The target was a DNA-binding protein from Gammaproteobacteria.

Target sequence: MNRTLLTASELANRIHFSSTYINHALKDTIFLQGQHYIRPFGGRKIFYIWEEIEKEMFKTTVRPMMAIPMAKGGICRG

Starting antibody Fv: VH: QVQLVQSGAEVKKPGSSVKVSCKASGGSFSNSPFHWVRQAPGQGLEWIGRIFLLFGKLNYNQKFKGRATITADKSTSTAYMELSSLRSEDTAVYYCARQEPDPDYEGIYWGQGTLVTVSS VL: QIQLTQSPSSLSASVGDRVTITCSASSSVISFYWYQQKPGKAPKAWIYYASNLQSGVPSRFSGSGSGTDYTLTISSLQPEDFATYYCQQSSSGEDTFGGGTKVEIK

Co-folded model of the target and the binder:
């Protein structure tokens, strides 16, 4: 399993959200501990798991416009 | 500049339904959760629910589950709230509110409100 | 459903006074907001994520708190601060509002 660990700041860059929005509005509402983020060694540091964040954004049949390009060729299902 | 413009006031009979619209401009429509909130005359604010298109999430206040339907149309940048089986106690100003995650516009923005009057 | 208890329900204070409004949640909340509403107007976002001022909010306003206990403070009350202030919490499920605090200036 490939895991890309991102700080809030790095995730913010990828999805063009503020890191305060990620940490205060999305964490523990949409992004869940153990699934979308971890606290290594039980510490205070938070790392978001990009592959799980990306899966969460793909749950709908239509991807919103994002900093990360959608694949061409009609792979969206509506 | 983020702006929310709601549909006009409505007068309804008990037992009917109402659908209020909220057209958004500025920001990213799909990336922002939209909330519906109401305020009966002389009363406080009451949360109805939220739609967040980016993650395909819908949440309702349990009080309104079964009567409230929140939808959004990203092609027109418009959110909707429909309330069915109206009662006189549903008389209120209905607000949409939008939480903007973009660092350039971050904050919460409210529509002007839509008065819905339910009378026999 | 997390209940929010705002205190006091109303207050009167003089221009220049320090005003403190509290909001207590029945259990820990994930994010927390304050709104200002003047009579006949839509609410305005005032403070988001407990302590961040919305653009255009005067620096005499501040917010603090975590877990269950949250505070809005006006360091030096001004005549334009006459309004009702509402707290709001967000969690993984339902959001709720406090009952409001009406601030009147003597």
């Amino acid at each position: 399993m490939n895991r890309t660990l991102l700080t809030a700041s790095e995730l913010a860059n990828r999805i063009h959200f503020s890191s305060t929005y990620i940490n205060h509005a999305l964490k523990d509402t949409i992004f869940l501990q153990g699934q979308h983020y971890i606290r290594p060694f039980g510490g205070r540091k938070i790392f978001y798991i990009w592959e799980e964040i990306e899966k969460e954004m793909f749950k709908t049949t239509v991807r919103p416009m994002m900093a990360i390009p959608m694949a061409k060729g009609g792979i969206c299902r509506g | 500049q983020v702006q929310l413009v709601q549909s006009g006031a409505e007068v309804k009979k008990p037992g009917s339904s109402v659908k209020v619209s909220c057209k958004a401009s500025g920001g990213s429509f799909s990336n922002s959760p939209f909330h519906w909130v109401r305020q009966a005359p002389g009363q406080g604010l009451e949360w109805i629910g939220r739609i967040f298109l980016l993650f395909g999430k819908l949440n309702y206040n349990q009080k309104f589950k079964g009567r409230a339907t929140i939808t959004a149309d990203k092609s027109t940048s418009t959110a909707y709230m429909e309330l069915s089986s109206l009662r006189s106690e549903d008389t209120a100003v209905y607000y949409c509110a939008r939480q903007e995650p973009d660092p350039d516009y971050e904050g919460i923005y409210w529509g002007q409100g839509t008065l819905v009057t339910v009378s026999s | 459903q997390i209940q929010l208890t705002q205190s006091p329900s109303s207050l009167s204070a003089s221009v220049g006074d320090r005003v403190t409004i509290t909001c207590s949640a029945s259990s820990s909340v994930i994010s927390f907001y304050w709104y200002q509403q003047k009579p006949g107007k839509a609410p305005k976002a005032w403070i988001y994520y407990a302590s961040n001022l919305q653009s255009g909010v005067p620096s005499r306003f501040s917010g603090s708190g975590s877990g269950t206990d949250y505070t809005l403070t006006i360091s030096s009350l001004q005549p334009e601060d006459f309004a009702t202030y509402y707290c709001q919490q967000s969690s993984s499920g339902e959001d709720t509002f406090g009952g409001g605090t009406k601030v009147e200036i003597k």

Nothing described here was measured; every structure and outcome is a computed prediction.

## Round 1: H:102

The first mutation was D to S at position H:102 (H: and L: mark the antibody's heavy and light chains, each numbered sequentially; target residues have no prefix). This CDR-H3 aspartate had only grazed target H16. The variant ranked better than the start and became the reference, the design on which further mutations were made and judged. Serine also just grazed H16, but the pose shifted. With no contact gained, the benefit may have come from removing a charge or letting the loop settle differently.

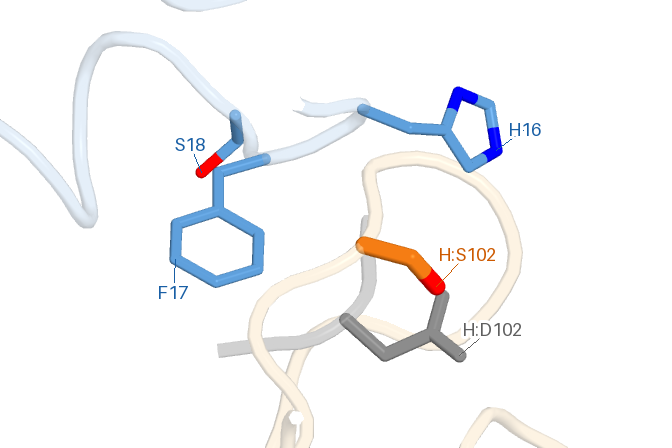
D to S at position H:102, with the old side chain in gray, the new one in orange and target H16, F17 and S18 in blue. Only one of the repeated predictions is pictured each time, with dashes for its possible hydrogen bonds; the description keeps to bonds found in a majority of the models.

## Round 2: H:54, H:104 and L:30

This round combined L to Y at position H:54, D to I at position H:104 and I to W at position L:30. The CDR-H2 leucine had rested on target F17 and M57, and the CDR-L1 isoleucine on D28 and T29, while the CDR-H3 aspartate had no lasting partner. The combination ranked far worse and was dropped. It could not be placed reliably on the target. Larger rings may have crowded the interface, although no single mutation could be blamed.

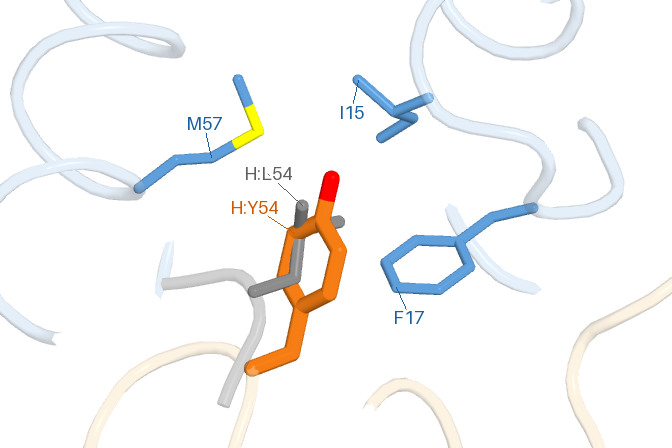
L to Y at position H:54, with target I15, F17 and M57.

## Round 3: L:30

The mutation I to G at position L:30 removed the side chain that lay against target D28 and T29. It was expected to reduce affinity, so isoleucine stayed. Glycine merely brushed H24, K27, D28 and T29, and H:P103 lost its contact with F17. The isoleucine probably helped to steady the antibody against this target loop.

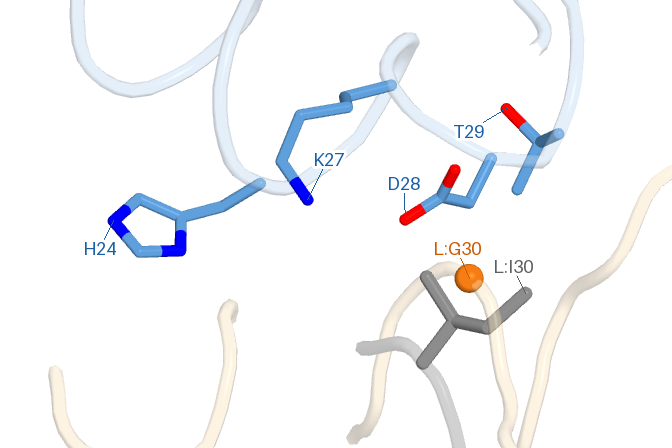
I to G at position L:30, beside target H24, K27, D28 and T29.

## Round 4: L:91

In CDR-L3, S to H at position L:91 replaced a serine in marginal contact with target T29. The ranking was essentially unchanged, and the reference stood. Histidine engaged T29 no more closely, which suggested room for a ring but little for it to grip.

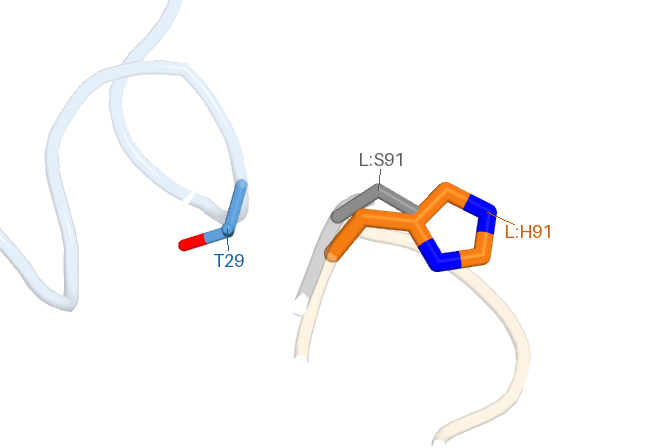
S to H at position L:91, near target T29.

## Round 5: H:57, H:102 and L:92

Three mutations came together: K to S at position H:57, S to L at position H:102 and S to G at position L:92. The CDR-H2 lysine had formed a salt bridge with target E56, H:S102 had skimmed H16, and L:S92 in CDR-L3 had sat against T29. This variant ranked worse and was set aside. The pose shifted, the salt bridge disappeared and the T29 contact became slight, while leucine still only skimmed H16. Either loss could have contributed, as could the leucine.

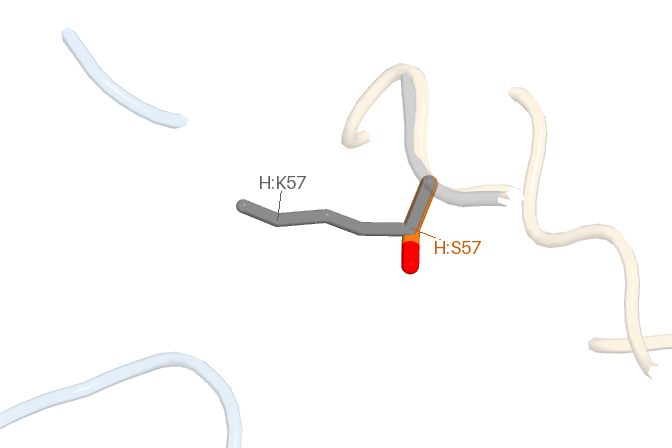
K to S at position H:57, with the old binder laid onto the new pose and no target residue near enough to draw.

## Round 6: H:34, H:52 and L:30

Here F to Y at position H:34 accompanied F to K at position H:52 and I to G at position L:30. H:F34 in CDR-H1 had no regular target contact. H:F52 in CDR-H2, initially against target L26, lay on I30 in the reference, and L:I30 met D28 and T29. A large reduction in affinity was expected, and none of the three was kept. No convincing binding mode emerged. The glycine had already been unfavorable alone, and a charged lysine beside nonpolar target residues plausibly added to the cost.

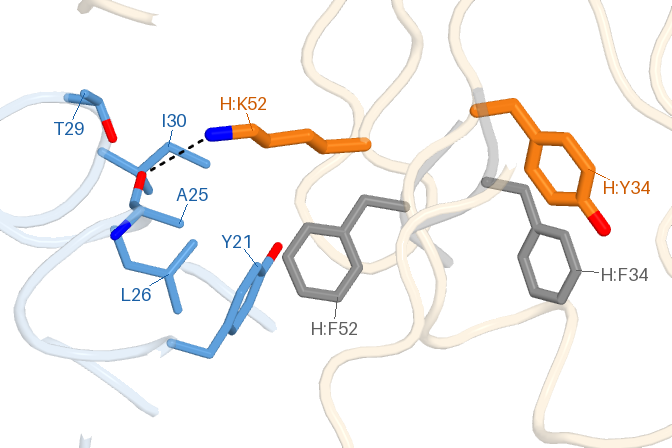
F to K at position H:52 and F to Y at position H:34, with target Y21, A25, L26, T29 and I30.

## Round 7: H:101, H:102 and L:31

The mutations were P to I at position H:101, S to Q at position H:102 and S to Y at position L:31. The CDR-H3 proline had nestled against target F17 and Y21, its backbone hydrogen-bonded to that of S18. H:S102 had lightly touched H16, and L:S31 in CDR-L1 had hydrogen-bonded to the backbone of H24. The design ranked far worse and was discarded. Its position on the target was uncertain. Losing the proline's rigidity or the small hydrogen-bonding group at L:31 might have been responsible, but the effects were not separated.

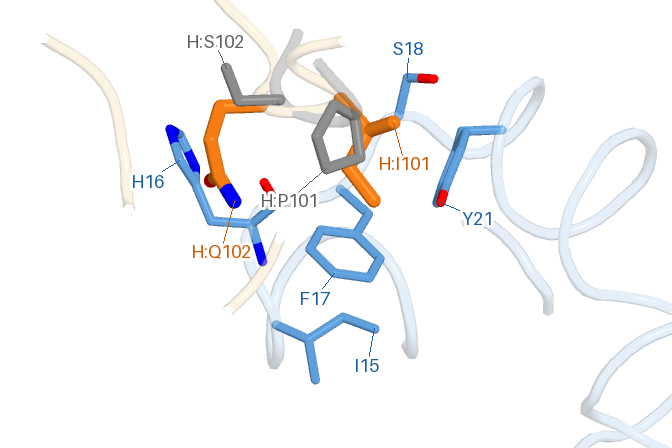
P to I at position H:101 and S to Q at position H:102, laid onto the earlier pose with target H16, F17, S18 and Y21.

## Round 8: L:49

The CDR-L2 mutation Y to H at position L:49 replaced a ring that spanned target T20, Y21, H24 and A25. This alone was expected to reduce affinity sharply, and tyrosine was retained. The variant had no dependable pose. Histidine, being smaller and more polar, probably could not cover this helical surface as tyrosine had.

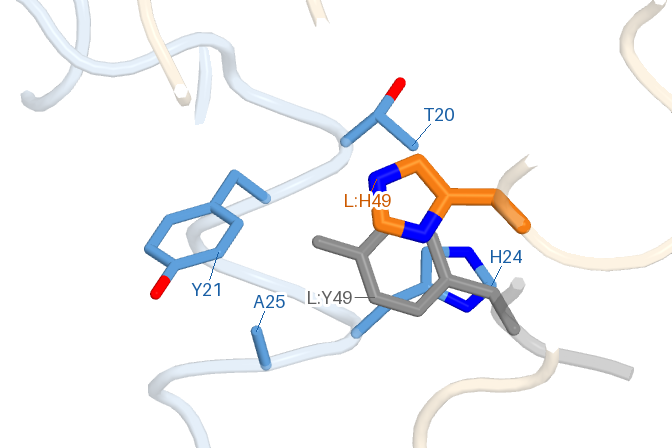
Y to H at position L:49, with target T20, Y21, H24 and A25.

## Round 9: H:54, H:55 and L:30

This variant carried L to F at position H:54, F to K at position H:55 and I to H at position L:30. In CDR-H2, H:L54 had contacted target F17 and M57, and H:F55 had lodged among L26, I30, F31, E56 and M57. L:I30 had leaned on D28 and T29. Ranking far worse, the variant left the reference in place. No trustworthy arrangement of the complex was found. Lysine in a largely hydrophobic patch was a likely liability despite the nearby E56, though the other mutations may have shared the cost.

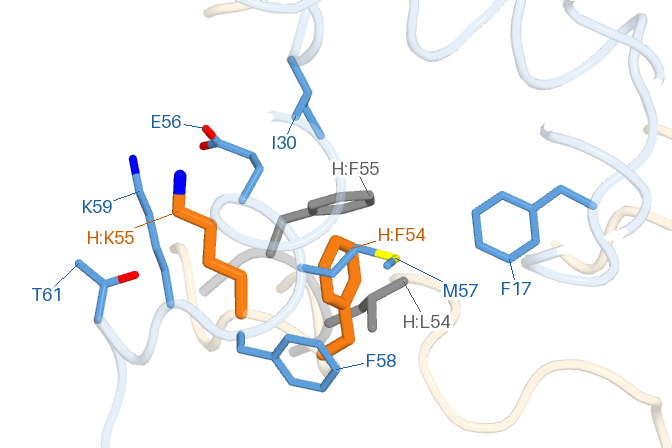
F to K at position H:55 and L to F at position H:54, laid onto the earlier pose with target residues including F17, I30, E56 and M57.

## Round 10: H:102

With S to N at position H:102, an amide replaced the hydroxyl of the serine that grazed target H16. Affinity was expected to stay about the same, and serine remained. The pose shifted, but asparagine made a similarly faint contact. Since asparagine resembles the original aspartate in size, the gain in round 1 seemed to owe more to losing the charge than to serine itself.

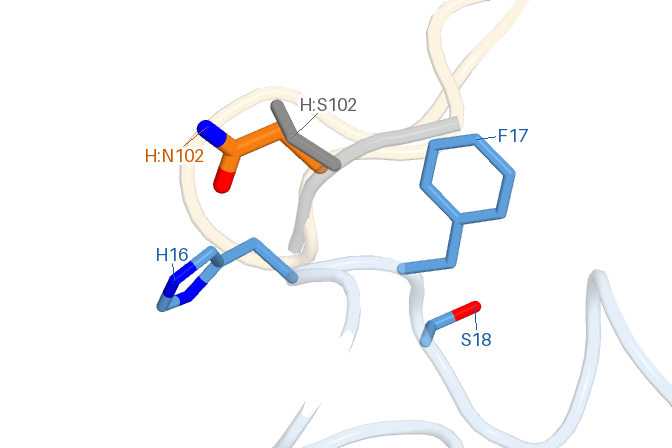
S to N at position H:102, near target H16, F17 and S18.

## Round 11: L:92

The mutation S to A at position L:92 took the hydroxyl from a residue resting on target T29. The design ranked level with the reference and was not adopted. Alanine preserved the contact, so the hydroxyl appeared dispensable.

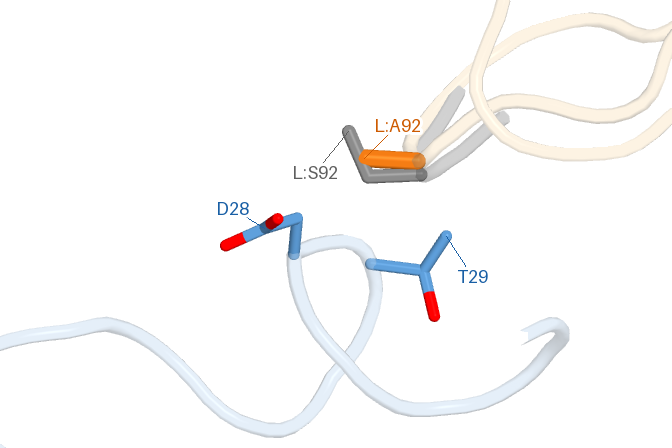
S to A at position L:92, with target D28 and T29 and the old binder laid onto the new pose.

## Round 12: L:52

In CDR-L2, N to T at position L:52 altered a residue with no persistent target contact. The mutation was expected to enhance affinity and entered the reference. Threonine found no partner on the target either, and L:Y49 lost its contact with A25. The contacts did not explain the gain.

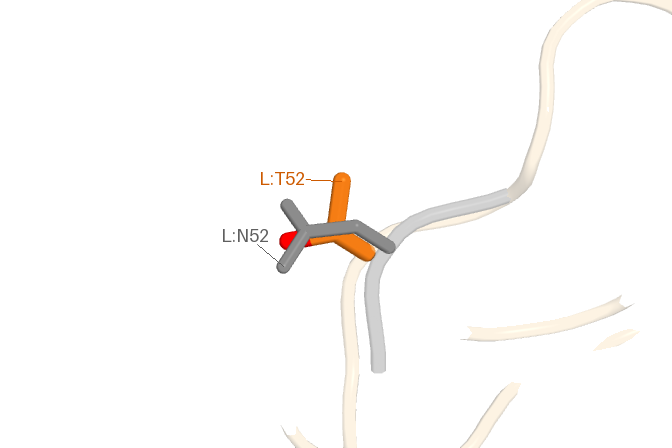
N to T at position L:52, with no target residue close enough to be shown.

## Round 13: H:104

The mutation D to E at position H:104 lengthened an acidic CDR-H3 side chain that had not consistently reached the target. The ranking hardly moved, and the reference kept its aspartate. Glutamate nevertheless lay against target H16 and hydrogen-bonded to it, and H:P103 also gained contact with H16. The cost of ordering and desolvating a flexible, charged side chain may have offset these interactions.

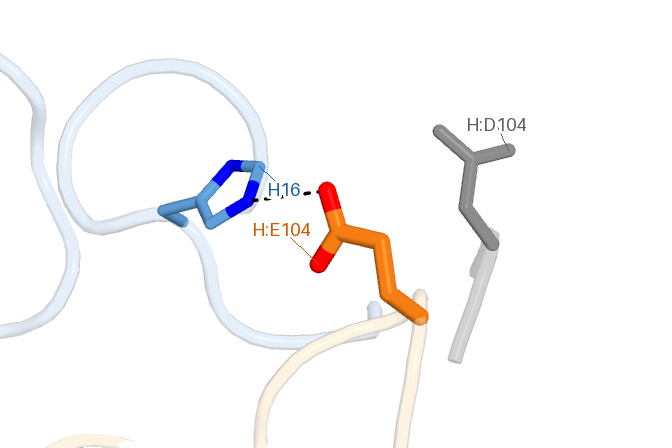
D to E at position H:104, beside target H16.

## Round 14: H:101

Next, P to H at position H:101 replaced the proline that contacted target F17 and Y21 and shared a backbone hydrogen bond with S18. The result ranked far worse, so proline stayed. Histidine kept only the Y21 contact, and H:P103 came away from both F17 and S18. That the losses spread along the loop suggested that proline had held CDR-H3 in a shape matching the target.

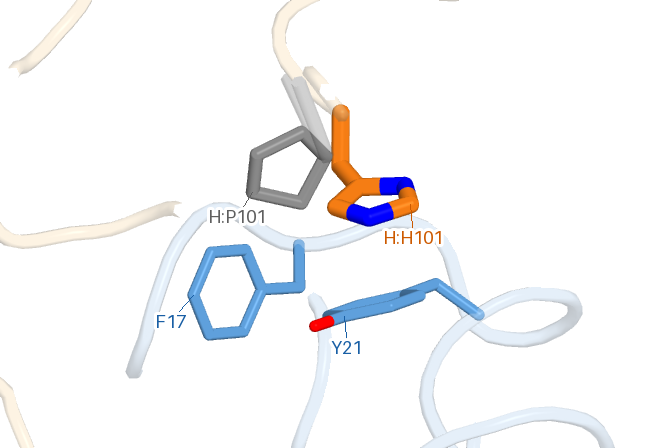
P to H at position H:101, with target F17 and Y21 and the old binder laid onto the new pose.

## Round 15: H:103

In the same loop, P to S at position H:103 removed a ring that lay on target F17 and S18. Reduced affinity was expected, and the mutation was not kept. Serine only brushed S18, presumably lacking proline's nonpolar surface and stiffness. A close approach between the positive charges of H:K57 and target K59 also disappeared, but any relief was evidently insufficient.

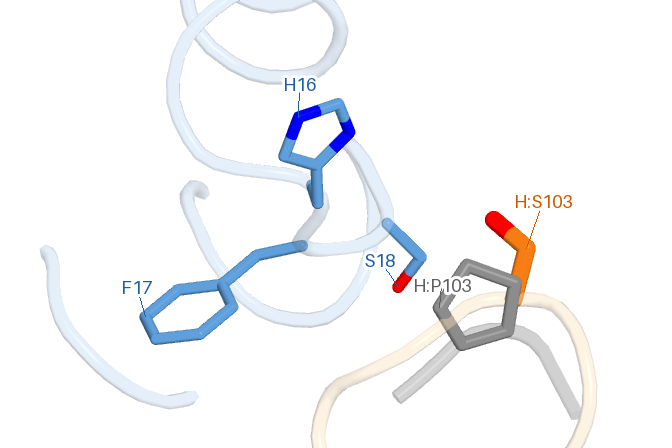
P to S at position H:103, with target H16, F17 and S18.

## Round 16: H:52, H:104 and H:105

This round joined F to Y at position H:52, D to E at position H:104 and Y to L at position H:105. The phenylalanine had rested on target I30, whereas neither CDR-H3 residue had a stable partner. Together they ranked better, and all three passed into the reference. In a shifted pose, tyrosine kept the I30 contact, glutamate met H16 and hydrogen-bonded to it, and leucine remained unengaged. H:P103 also reached H16, and H:E106 gained a hydrogen bond to the backbone of Y21. Because the glutamate alone had been neutral, the gain probably required at least one of the other mutations.

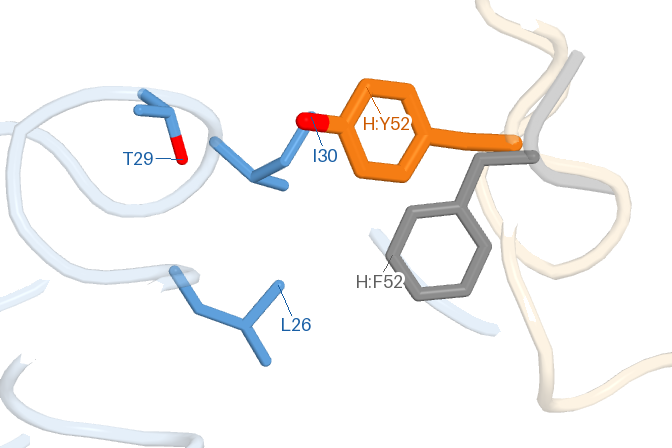
F to Y at position H:52, with target L26, T29 and I30 and the old binder laid onto the new pose.

## Round 17: L:30

On this reference, I to G at position L:30 removed the side chain contacting target D28 and T29. The variant ranked worse and was rejected. Glycine only skimmed H24 and the pose shifted, with L:Y49 regaining A25 but H:L54 losing M57. As in round 3, the isoleucine seemed to support heavy-chain contacts as well as its own.

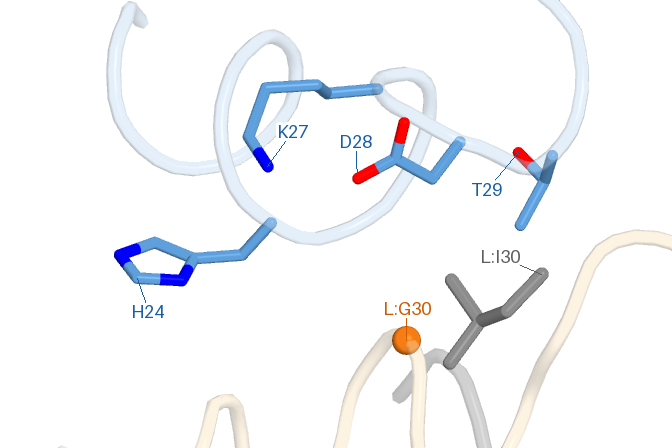
I to G at position L:30, with target H24, K27, D28 and T29.

## The resulting design

The best design came from round 16 and differed from the start by H:Y52, H:S102, H:E104, H:L105 and L:T52. It ranked far better than the starting antibody, and its interface was predicted with moderate confidence.

Final sequence: VH: QVQLVQSGAEVKKPGSSVKVSCKASGGSFSNSPFHWVRQAPGQGLEWIGRIYLLFGKLNYNQKFKGRATITADKSTSTAYMELSSLRSEDTAVYYCARQEPSPELEGIYWGQGTLVTVSS VL: QIQLTQSPSSLSASVGDRVTITCSASSSVISFYWYQQKPGKAPKAWIYYASTLQSGVPSRFSGSGSGTDYTLTISSLQPEDFATYYCQQSSSGEDTFGGGTKVEIK

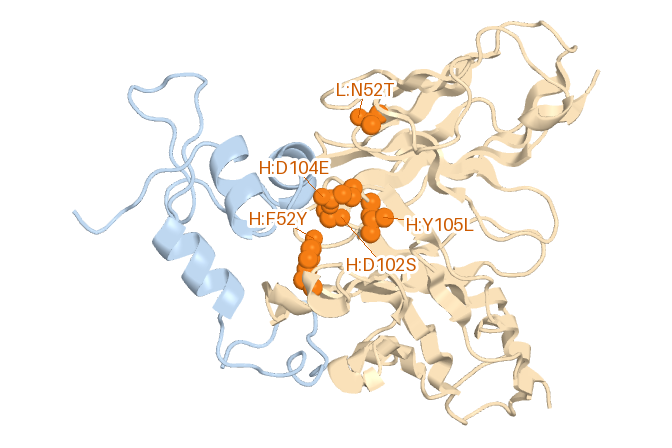
The final complex, with the target in pale blue, the binder in pale orange and the side chains that differ from the start as orange spheres.

## What the target asked of a binder

The predictions favored a CDR-H3 with prolines at H:101 and H:103 fitted against target F17, S18 and Y21, alongside a glutamate at H:106 hydrogen-bonded to S18, T20 and the Y21 backbone. On the light chain, they favored tyrosine at L:49 across the target helix and a substantial aliphatic side chain, isoleucine, at L:30 against D28 and T29. The hydrophobic surface formed by target F17, L26, I30, F31 and M57 was matched by aromatic rings at H:52 and H:55 and leucine at H:54, although these positions were varied only in combinations.

At the margins, the predictions preferred a small, neutral polar residue at H:102 and threonine over asparagine at L:52, and tolerated histidine at L:91 and alanine at L:92. The H:K57 salt bridge was not among the final contacts, leaving its value unsettled. The clearest things to avoid were histidine at H:101 or L:49, serine at H:103 and glycine at L:30. Combinations that put lysine on the hydrophobic patch, or larger rings at H:54 and L:30, were also expected to reduce affinity greatly.